Designing a minibinder against a DUF2017 family protein

The binder covers a mostly helical surface of a DUF2017 family protein from Acidimicrobiia, where nonpolar side chains mix with polar and charged ones and loops line the edges. It is an 84-residue minibinder that meets this surface mainly with its second and third helices. All structures and outcomes here are computed, so they predict binding and do not measure it.

Target sequence: MPGARFRPGPDGIRVNLRDHERAGLAAILEQFRQLLVGGKDPSLLRFQPPVHIHDRRASDEFWEMTGDSLLRHRLEAIDTVEAGLDGAPLDDDGVAAWMQTINSVRLYLGNTLEVGAATFNPPQEGEQPQEAARYVLYEWLGGLLDQLVAVAASDLPPGTDD

Starting binder, the first running best: NPEEEAEEEYEEIKSFLLDMLNSKSDRRRLILFLPAFHDYIKEKEEFFRKKYGPKEAEEAIEKFKKKFLKLGIKVYKKIKKKER

Modelled complex:
Amino acid sequence: MPGARFRPGPDGIRVNLRDHERAGLAAILEQFRQLLVGGKDPSLLRFQPPVHIHDRRASDEFWEMTGDSLLRHRLEAIDTVEAGLDGAPLDDDGVAAWMQTINSVRLYLGNTLEVGAATFNPPQEGEQPQEAARYVLYEWLGGLLDQLVAVAASDLPPGTDD
Amino acid sequence: NPEEEAEEEYEEIKSFLLDMLNSKSDRRRLILFLPAFHDYIKEKEEFFRKKYGPKEAEEAIEKFKKKFLKLGIKVYKKIKKKER
Repeated sequence: MPGARFRPGPDGIRVNLRDHERAGLAAILEQFRQLLVGGKDPSLLRFQPPVHIHDRRASDEFWEMTGDSLLRHRLEAIDTVEAGLDGAPLDDDGVAAWMQTINSVRLYLGNTLEVGAATFNPPQEGEQPQEAARYVLYEWLGGLLDQLVAVAASDLPPGTDD
Repeated sequence: NPEEEAEEEYEEIKSFLLDMLNSKSDRRRLILFLPAFHDYIKEKEEFFRKKYGPKEAEEAIEKFKKKFLKLGIKVYKKIKKKER
């Protein structure tokens, strides 16, 4: 279909961005990488899900032990998204990396624009041009994520164990 | 046994996420949780490789990575549907 940004294929899902979209996303990813390396990780809220649901202390110890590993995994996820932009097909790990990274950038953009956690409101007239550009980017990334999820869901076998 | 341990953790996480989907106050947290969910899976892969050795752990890891991705997609779609 015209305008599709992700296409299923025999080796995995292929990324089908226009040249300026690919370049724009690559620039955003590099900016986000620099934010993560600089020790300000806006995608890490203080929400730490219980990894041992019946043992809160074990869950807290798990997250305390894994902080540097989390940074490394997020940087590796960015590398995976960049490989997809360069033509690498997305397998299951690639789809997960894309979902993680795109959603993390969206959360960063939403927090930077001081919008509510659940909604990203359009900028009001008279706001700075950077605010308007960030809103457009936030919405575009949400659309990409919706398309990826739709393609990935149709590529999975129907599960009787759902 | 690594497959049994991975299955137990998957079922606990699945139950936790499904309970959060039924709470209106937790939908925003689920959107934020998806990045942490991927991080959790990567950390558990490394933990399983250390605990059981790479050969024995790999079958368990590969079996449940598909389930985790499928669960993440299902949760995302339900969050988006309920936001309308």

What happens with R28H, R29W and H38L, all in the binder's second helix? This variant is predicted to bind more weakly. In the running best, Arg28 only grazes the target, Arg29 rests on target Phe47, and His38 lies against target Ala96 and Gln100, hydrogen bonding to the latter. Leucine cannot make that side-chain bond, but the variant has no reliable placement, and the loss cannot be assigned to one mutation.

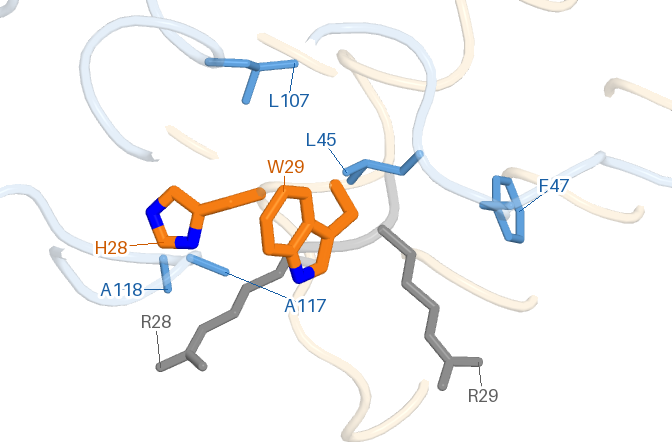
R28H and R29W, overlaid on the earlier pose near target Phe47, Ala117 and Ala118, with old side chains gray, new ones orange and target residues blue. In every panel, a dashed line is a polar contact in that particular model; the description keeps to bonds found in a majority of the models.

Does Y40N, further along that helix, make a difference? Predicted binding is essentially unchanged. Binder Tyr40 packs against target Val51, Phe62 and Trp63, whereas the smaller, polar asparagine finds no lasting partner. Binder Phe33, Pro35 and Glu43 each lose a contact too. The contacts do not explain why this costs so little, and Tyr40 stays.

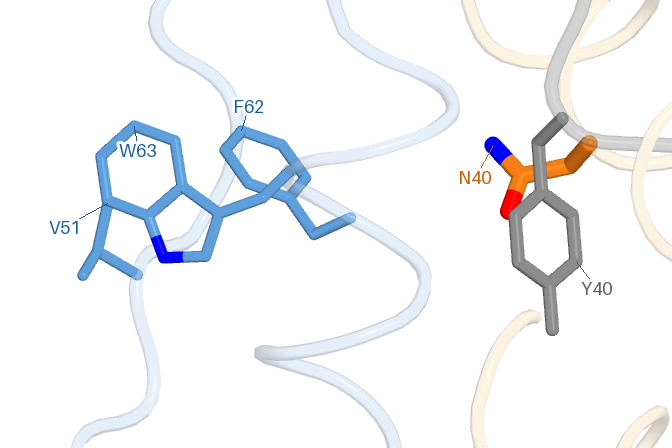
Y40N beside target Val51, Phe62 and Trp63.

How does K74N fare in the third helix? The calculation shows no real preference. Binder Lys74 brushes target Asp162 and the asparagine brushes Asp161, while binder Tyr40 loses touch with target Phe62. Position 74 seems too peripheral for its charge to matter much, and the lysine remains.

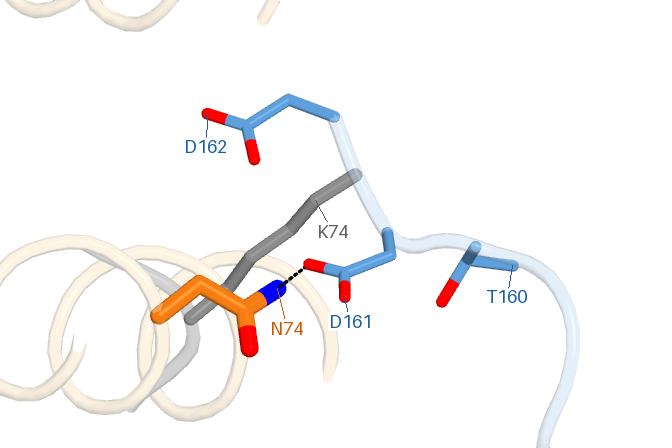
K74N near target Thr160, Asp161 and Asp162.

What about D39E, Y40F and K74L together? The variant is predicted to bind about as well as the running best and is not adopted. Binder Asp39 forms a salt bridge with target Arg74 and a hydrogen bond with Gln100. Glutamate keeps the charge, phenylalanine keeps the ring at 40, and leucine replaces a marginal lysine. The pose is uncertain, however, so the old contacts may not survive.

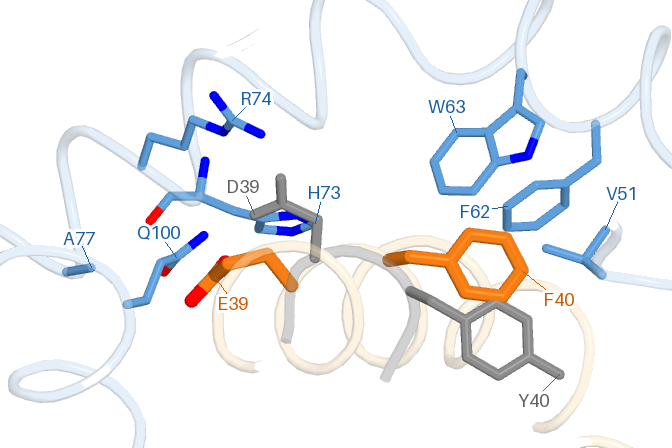
D39E and Y40F, overlaid on the earlier pose near target Phe62, Trp63, Arg74 and Gln100.

How does the binder respond to P35D, E46Y and Y76D? The combination is predicted to weaken binding. Originally, the backbone of binder Pro35 hydrogen bonds to target Gln100, and Glu46 pairs with target Arg72. Binder Tyr76 lies on target Leu145 and Val149 and hydrogen bonds to Asp146. The variant cannot be placed with confidence, but it removes the charge facing Arg72 and could put an acid beside Asp146, both plausible costs.

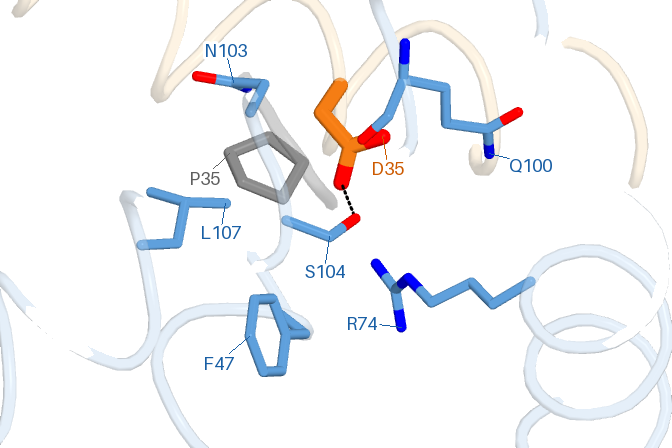
P35D near target Gln100, Asn103 and Ser104.

What comes of H38N, K65H and L69W? They are disfavored by the calculation. Besides altering His38, they replace binder Lys65, which bridges to target Asp93, and Leu69, which sits against target Asp92, Val95 and Ala96. Mostly neutral histidine is a poor substitute in a salt bridge, and tryptophan may be too bulky, though no dependable pose confirms either idea.

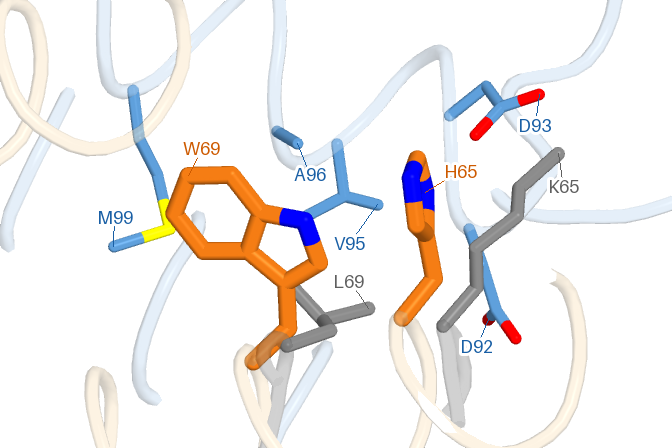
K65H and L69W, overlaid on the earlier pose near target Asp92, Asp93, Val95 and Ala96.

And F37I with K66R and Y76L? Predicted binding is reduced, and the binding mode is unresolved. Binder Phe37 has no persistent target contact at this stage, and arginine preserves the charge that Lys66 offers target Asp92. Leucine at 76 gives up both the ring and the hydroxyl that can bond to target Asp146, making it a reasonable but unproven suspect.

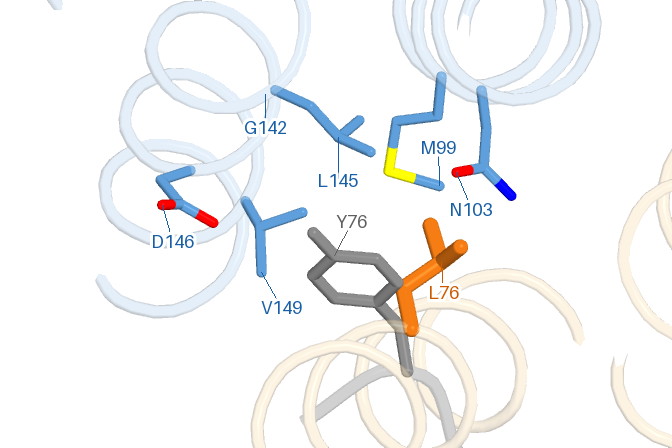
Y76L beside target Leu145, Asp146 and Val149.

Where do P35S, K66N and L69Y lead? This variant is predicted to bind worse. Serine replaces the proline near target Gln100, asparagine removes the charge paired with target Asp92, and tyrosine puts a larger, more polar group where leucine meets target Val95 and Ala96. Without a trustworthy structure, their effects cannot be separated.

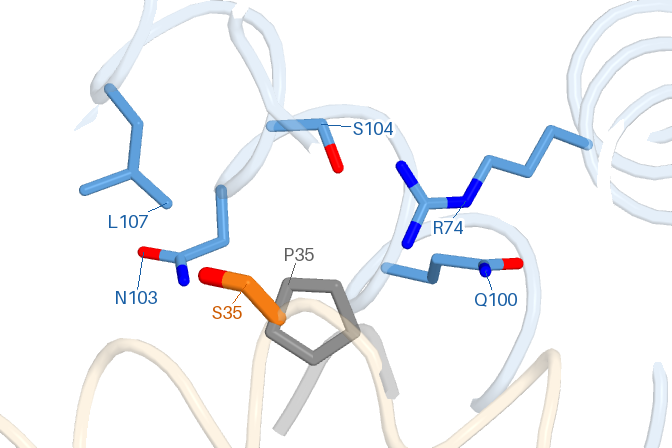
P35S, overlaid on the earlier pose near target Gln100, Asn103 and Ser104.

What do E12D, K66E and I73L do? Together they are predicted to weaken binding. Binder Glu12, in the first helix, touches target Ile53, and Ile73 nestles among target Met99, Ala152 and Ala153. The new contacts are unknown, but glutamate at 66 could turn attraction to target Asp92 into repulsion, while leucine changes the shape at 73.

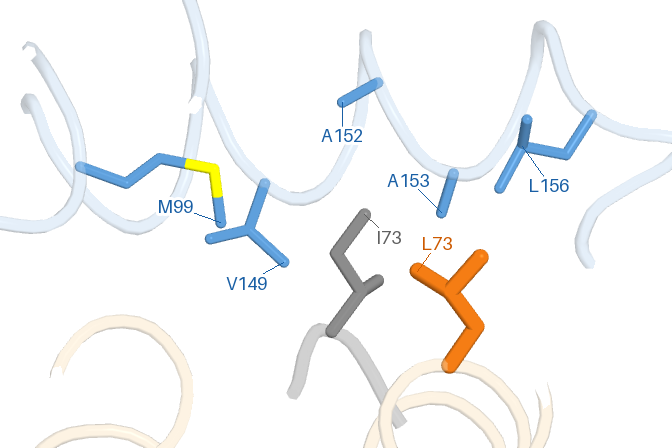
I73L among target Met99, Val149, Ala152 and Ala153.

How does I73L fare alongside E9K and K14M? The calculation disfavors this variant and settles on no clear pose. Binder Glu9 and Lys14 only skim target His52 and Asp161, respectively, so Ile73 is the only well-packed interface residue altered. That suggests its branching suits the site, although leucine is not tested alone.

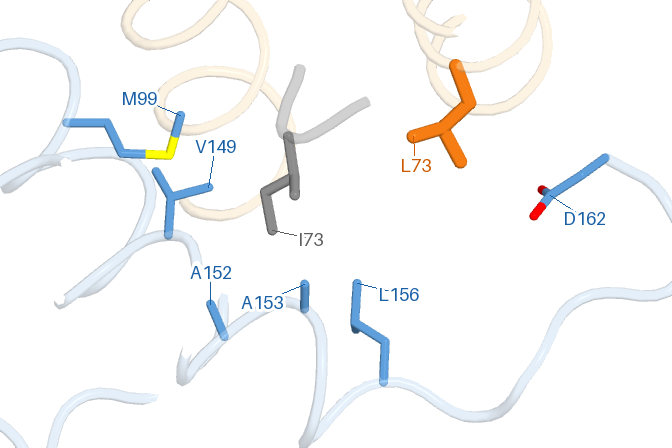
I73L, overlaid on the earlier pose near target Met99, Ala152 and Ala153.

What does K66R do by itself? It leaves predicted binding about where it was, and Lys66 is retained. Arginine makes the same salt bridge to target Asp92, so either positive side chain appears to serve. This also points to F37I, Y76L or the combination as the trouble in the earlier variant containing K66R.

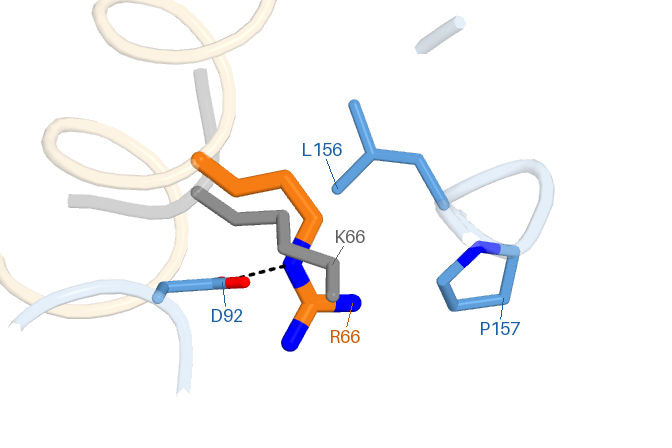
K66R with target Asp92, Leu156 and Pro157.

What follows from F16I, H38Y and K77R, one in each helix? The variant is predicted to bind much more tightly and becomes the running best, carrying all three forward. Binder Tyr38 keeps the histidine's packing on target Ala96 and Gln100 and extends it to Ala77 and Ala97. Small alanines plausibly leave room for a larger ring to bury more surface. Binder Ile16 meets target Val51 and His52, where phenylalanine met Pro50, and Tyr40 leaves Val51. Arg77 rests on target Val149 as lysine did. Tyr38 is an appealing explanation, but the gain belongs to the set.

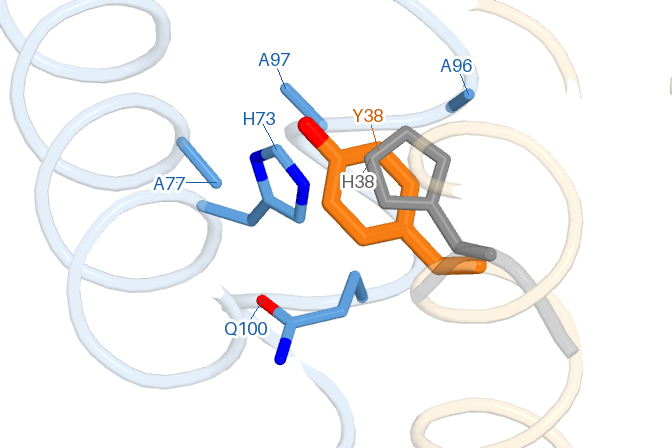
H38Y among target Ala77, Ala96, Ala97 and Gln100.

What is the effect of I73V on this new running best? Predicted binding is sharply reduced. Binder Ile73 fits among target Met99, Val149, Ala152 and Ala153, and with valine the complex is no longer confidently modelled. Valine is just one methyl group smaller, so this nonpolar site probably needs isoleucine's full reach. Together with the leucine variants, this suggests that both size and shape matter.

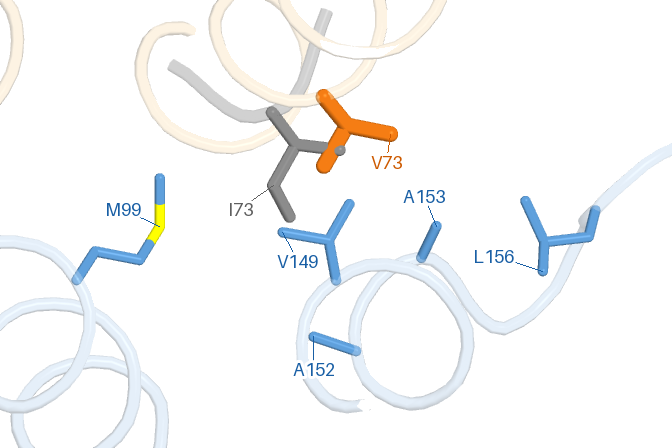
I73V among target Met99, Val149, Ala152 and Ala153.

How do F47L, L69D and R77L perform? They are strongly disfavored by the calculation, with no convincing pose. Binder Phe47 has no regular target partner, Arg77 lies on target Val149, and Leu69 packs on target Asp92 and Val95. Aspartate at 69 would swap nonpolar packing for a negative charge beside another acid, a likely penalty, though the other mutations may contribute.

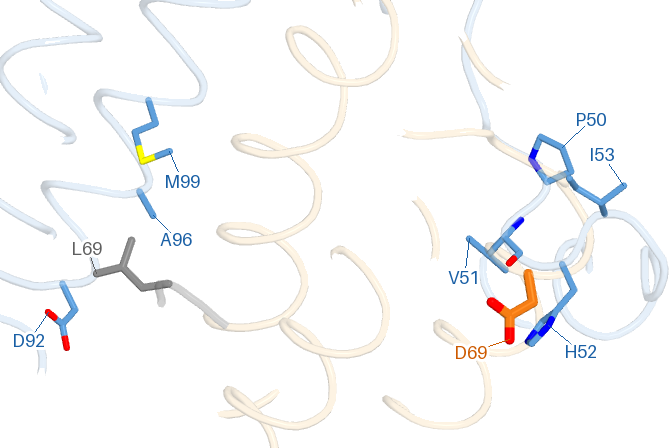
L69D, overlaid on the earlier pose near target Asp92, Ala96 and Met99.

What happens when E12I, I31K and Y76L are combined? The variant is predicted to bind far worse. Binder Glu12 now scarcely reaches the target, but Ile31 packs on target Leu107 and hydrogen bonds through its backbone to Asn103. Lysine would bring a charge to that nonpolar contact, and leucine at 76 again cannot bond to target Asp146. Both readings are tentative because the variant's position is ill defined.

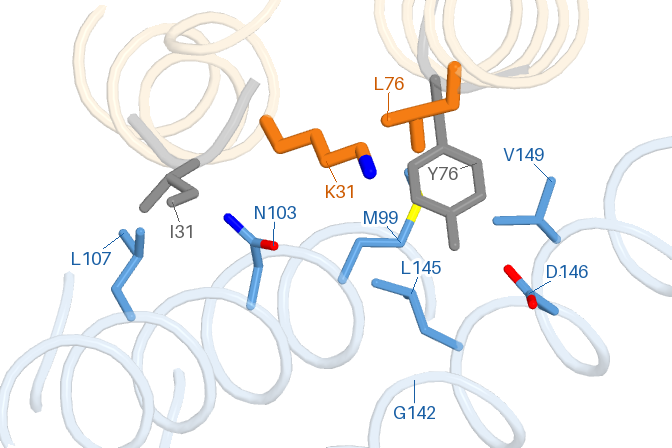
I31K and Y76L, overlaid on the earlier pose near target Asn103, Leu107, Leu145 and Asp146.

What does P35S do alone? It is predicted to strengthen binding greatly and joins the running best. By now binder Pro35 only lightly touches the target around Gln100, Asn103 and Ser104. Serine hydrogen bonds to Asn103 and Ser104 and packs against the latter. Nearby, binder Phe37 gains packing on target Ala96 and a backbone hydrogen bond to Gln100, and Tyr38 reaches target Glu76. Unlike proline, serine offers a hydroxyl and a backbone NH, which probably help this stretch settle against a polar patch. The earlier loss with P35S may therefore reflect its companion mutations or the different background.

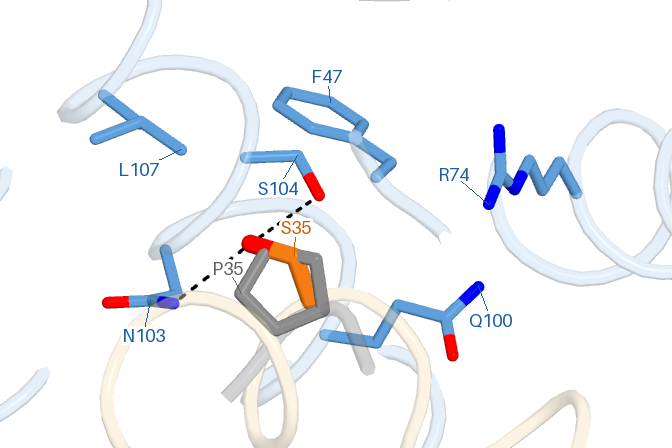
P35S beside target Gln100, Asn103 and Ser104.

And K67V, in the third helix? Predicted binding is reduced, so Lys67 stays. Neither side chain has a sustained target contact. Binder Leu34 gains packing on target Asn103, while Ser35 loses its packing on Ser104. These shifts do not clearly explain the result. Valine is less suited to helices than lysine, so the effect may be indirect.

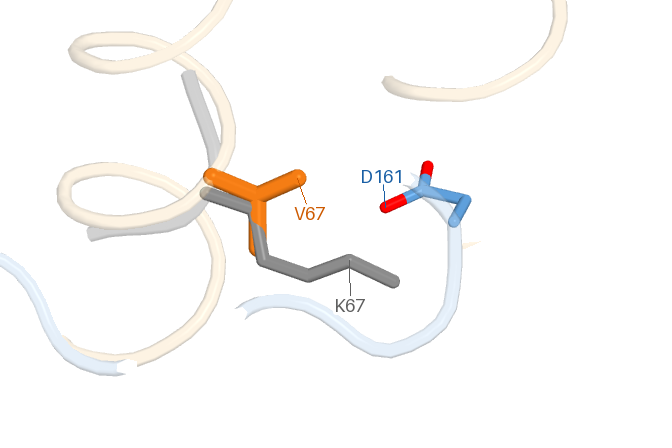
K67V with target Asp161.

The best design overall carries F16I, P35S, H38Y and K77R. It is predicted to bind far better than the start, with a confidently modelled interface.

Final binder: NPEEEAEEEYEEIKSILLDMLNSKSDRRRLILFLSAFYDYIKEKEEFFRKKYGPKEAEEAIEKFKKKFLKLGIKVYRKIKKKER

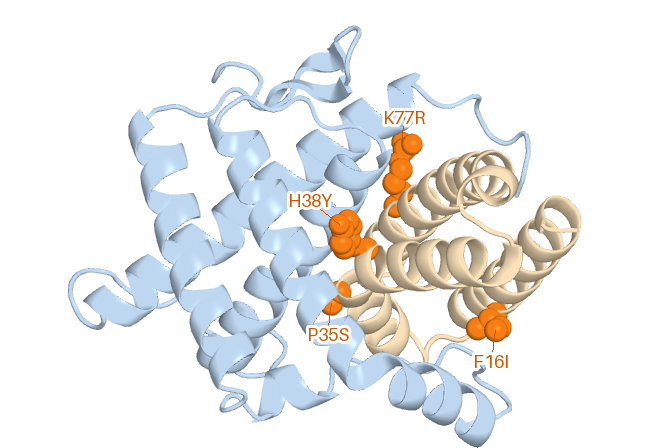
The final complex, with the target pale blue, the binder pale orange and side chains that differ from the start as orange spheres.

For this target, the predictions favor serine at binder position 35 to hydrogen bond with target Asn103 and Ser104, and isoleucine at 73 to fill the site by target Met99, Val149 and Ala152. These have the clearest support, from single mutations. Evidence from combinations favors tyrosine at 38 over target Ala77, Ala96 and Ala97, isoleucine at 31, leucine at 69 against target Val95, and tyrosine at 76 by target Leu145 and Asp146.

Around these positions, the modelled interface pairs opposite charges. Binder Asp39 and Glu46 face target Arg74 and Arg72, while Lys42 and Lys65 meet target Asp93, lysine or arginine at 66 meets Asp92, and Lys80 meets Asp146. Positions 40 and 74 appear tolerant in the starting design. The predictions argue against shrinking Ile73 or putting valine at 67 and, less directly, against leucine at 73 or 76, bulky rings at 69, a charge at 31, and acids at 66, 69 or 76, where the target already presents aspartates.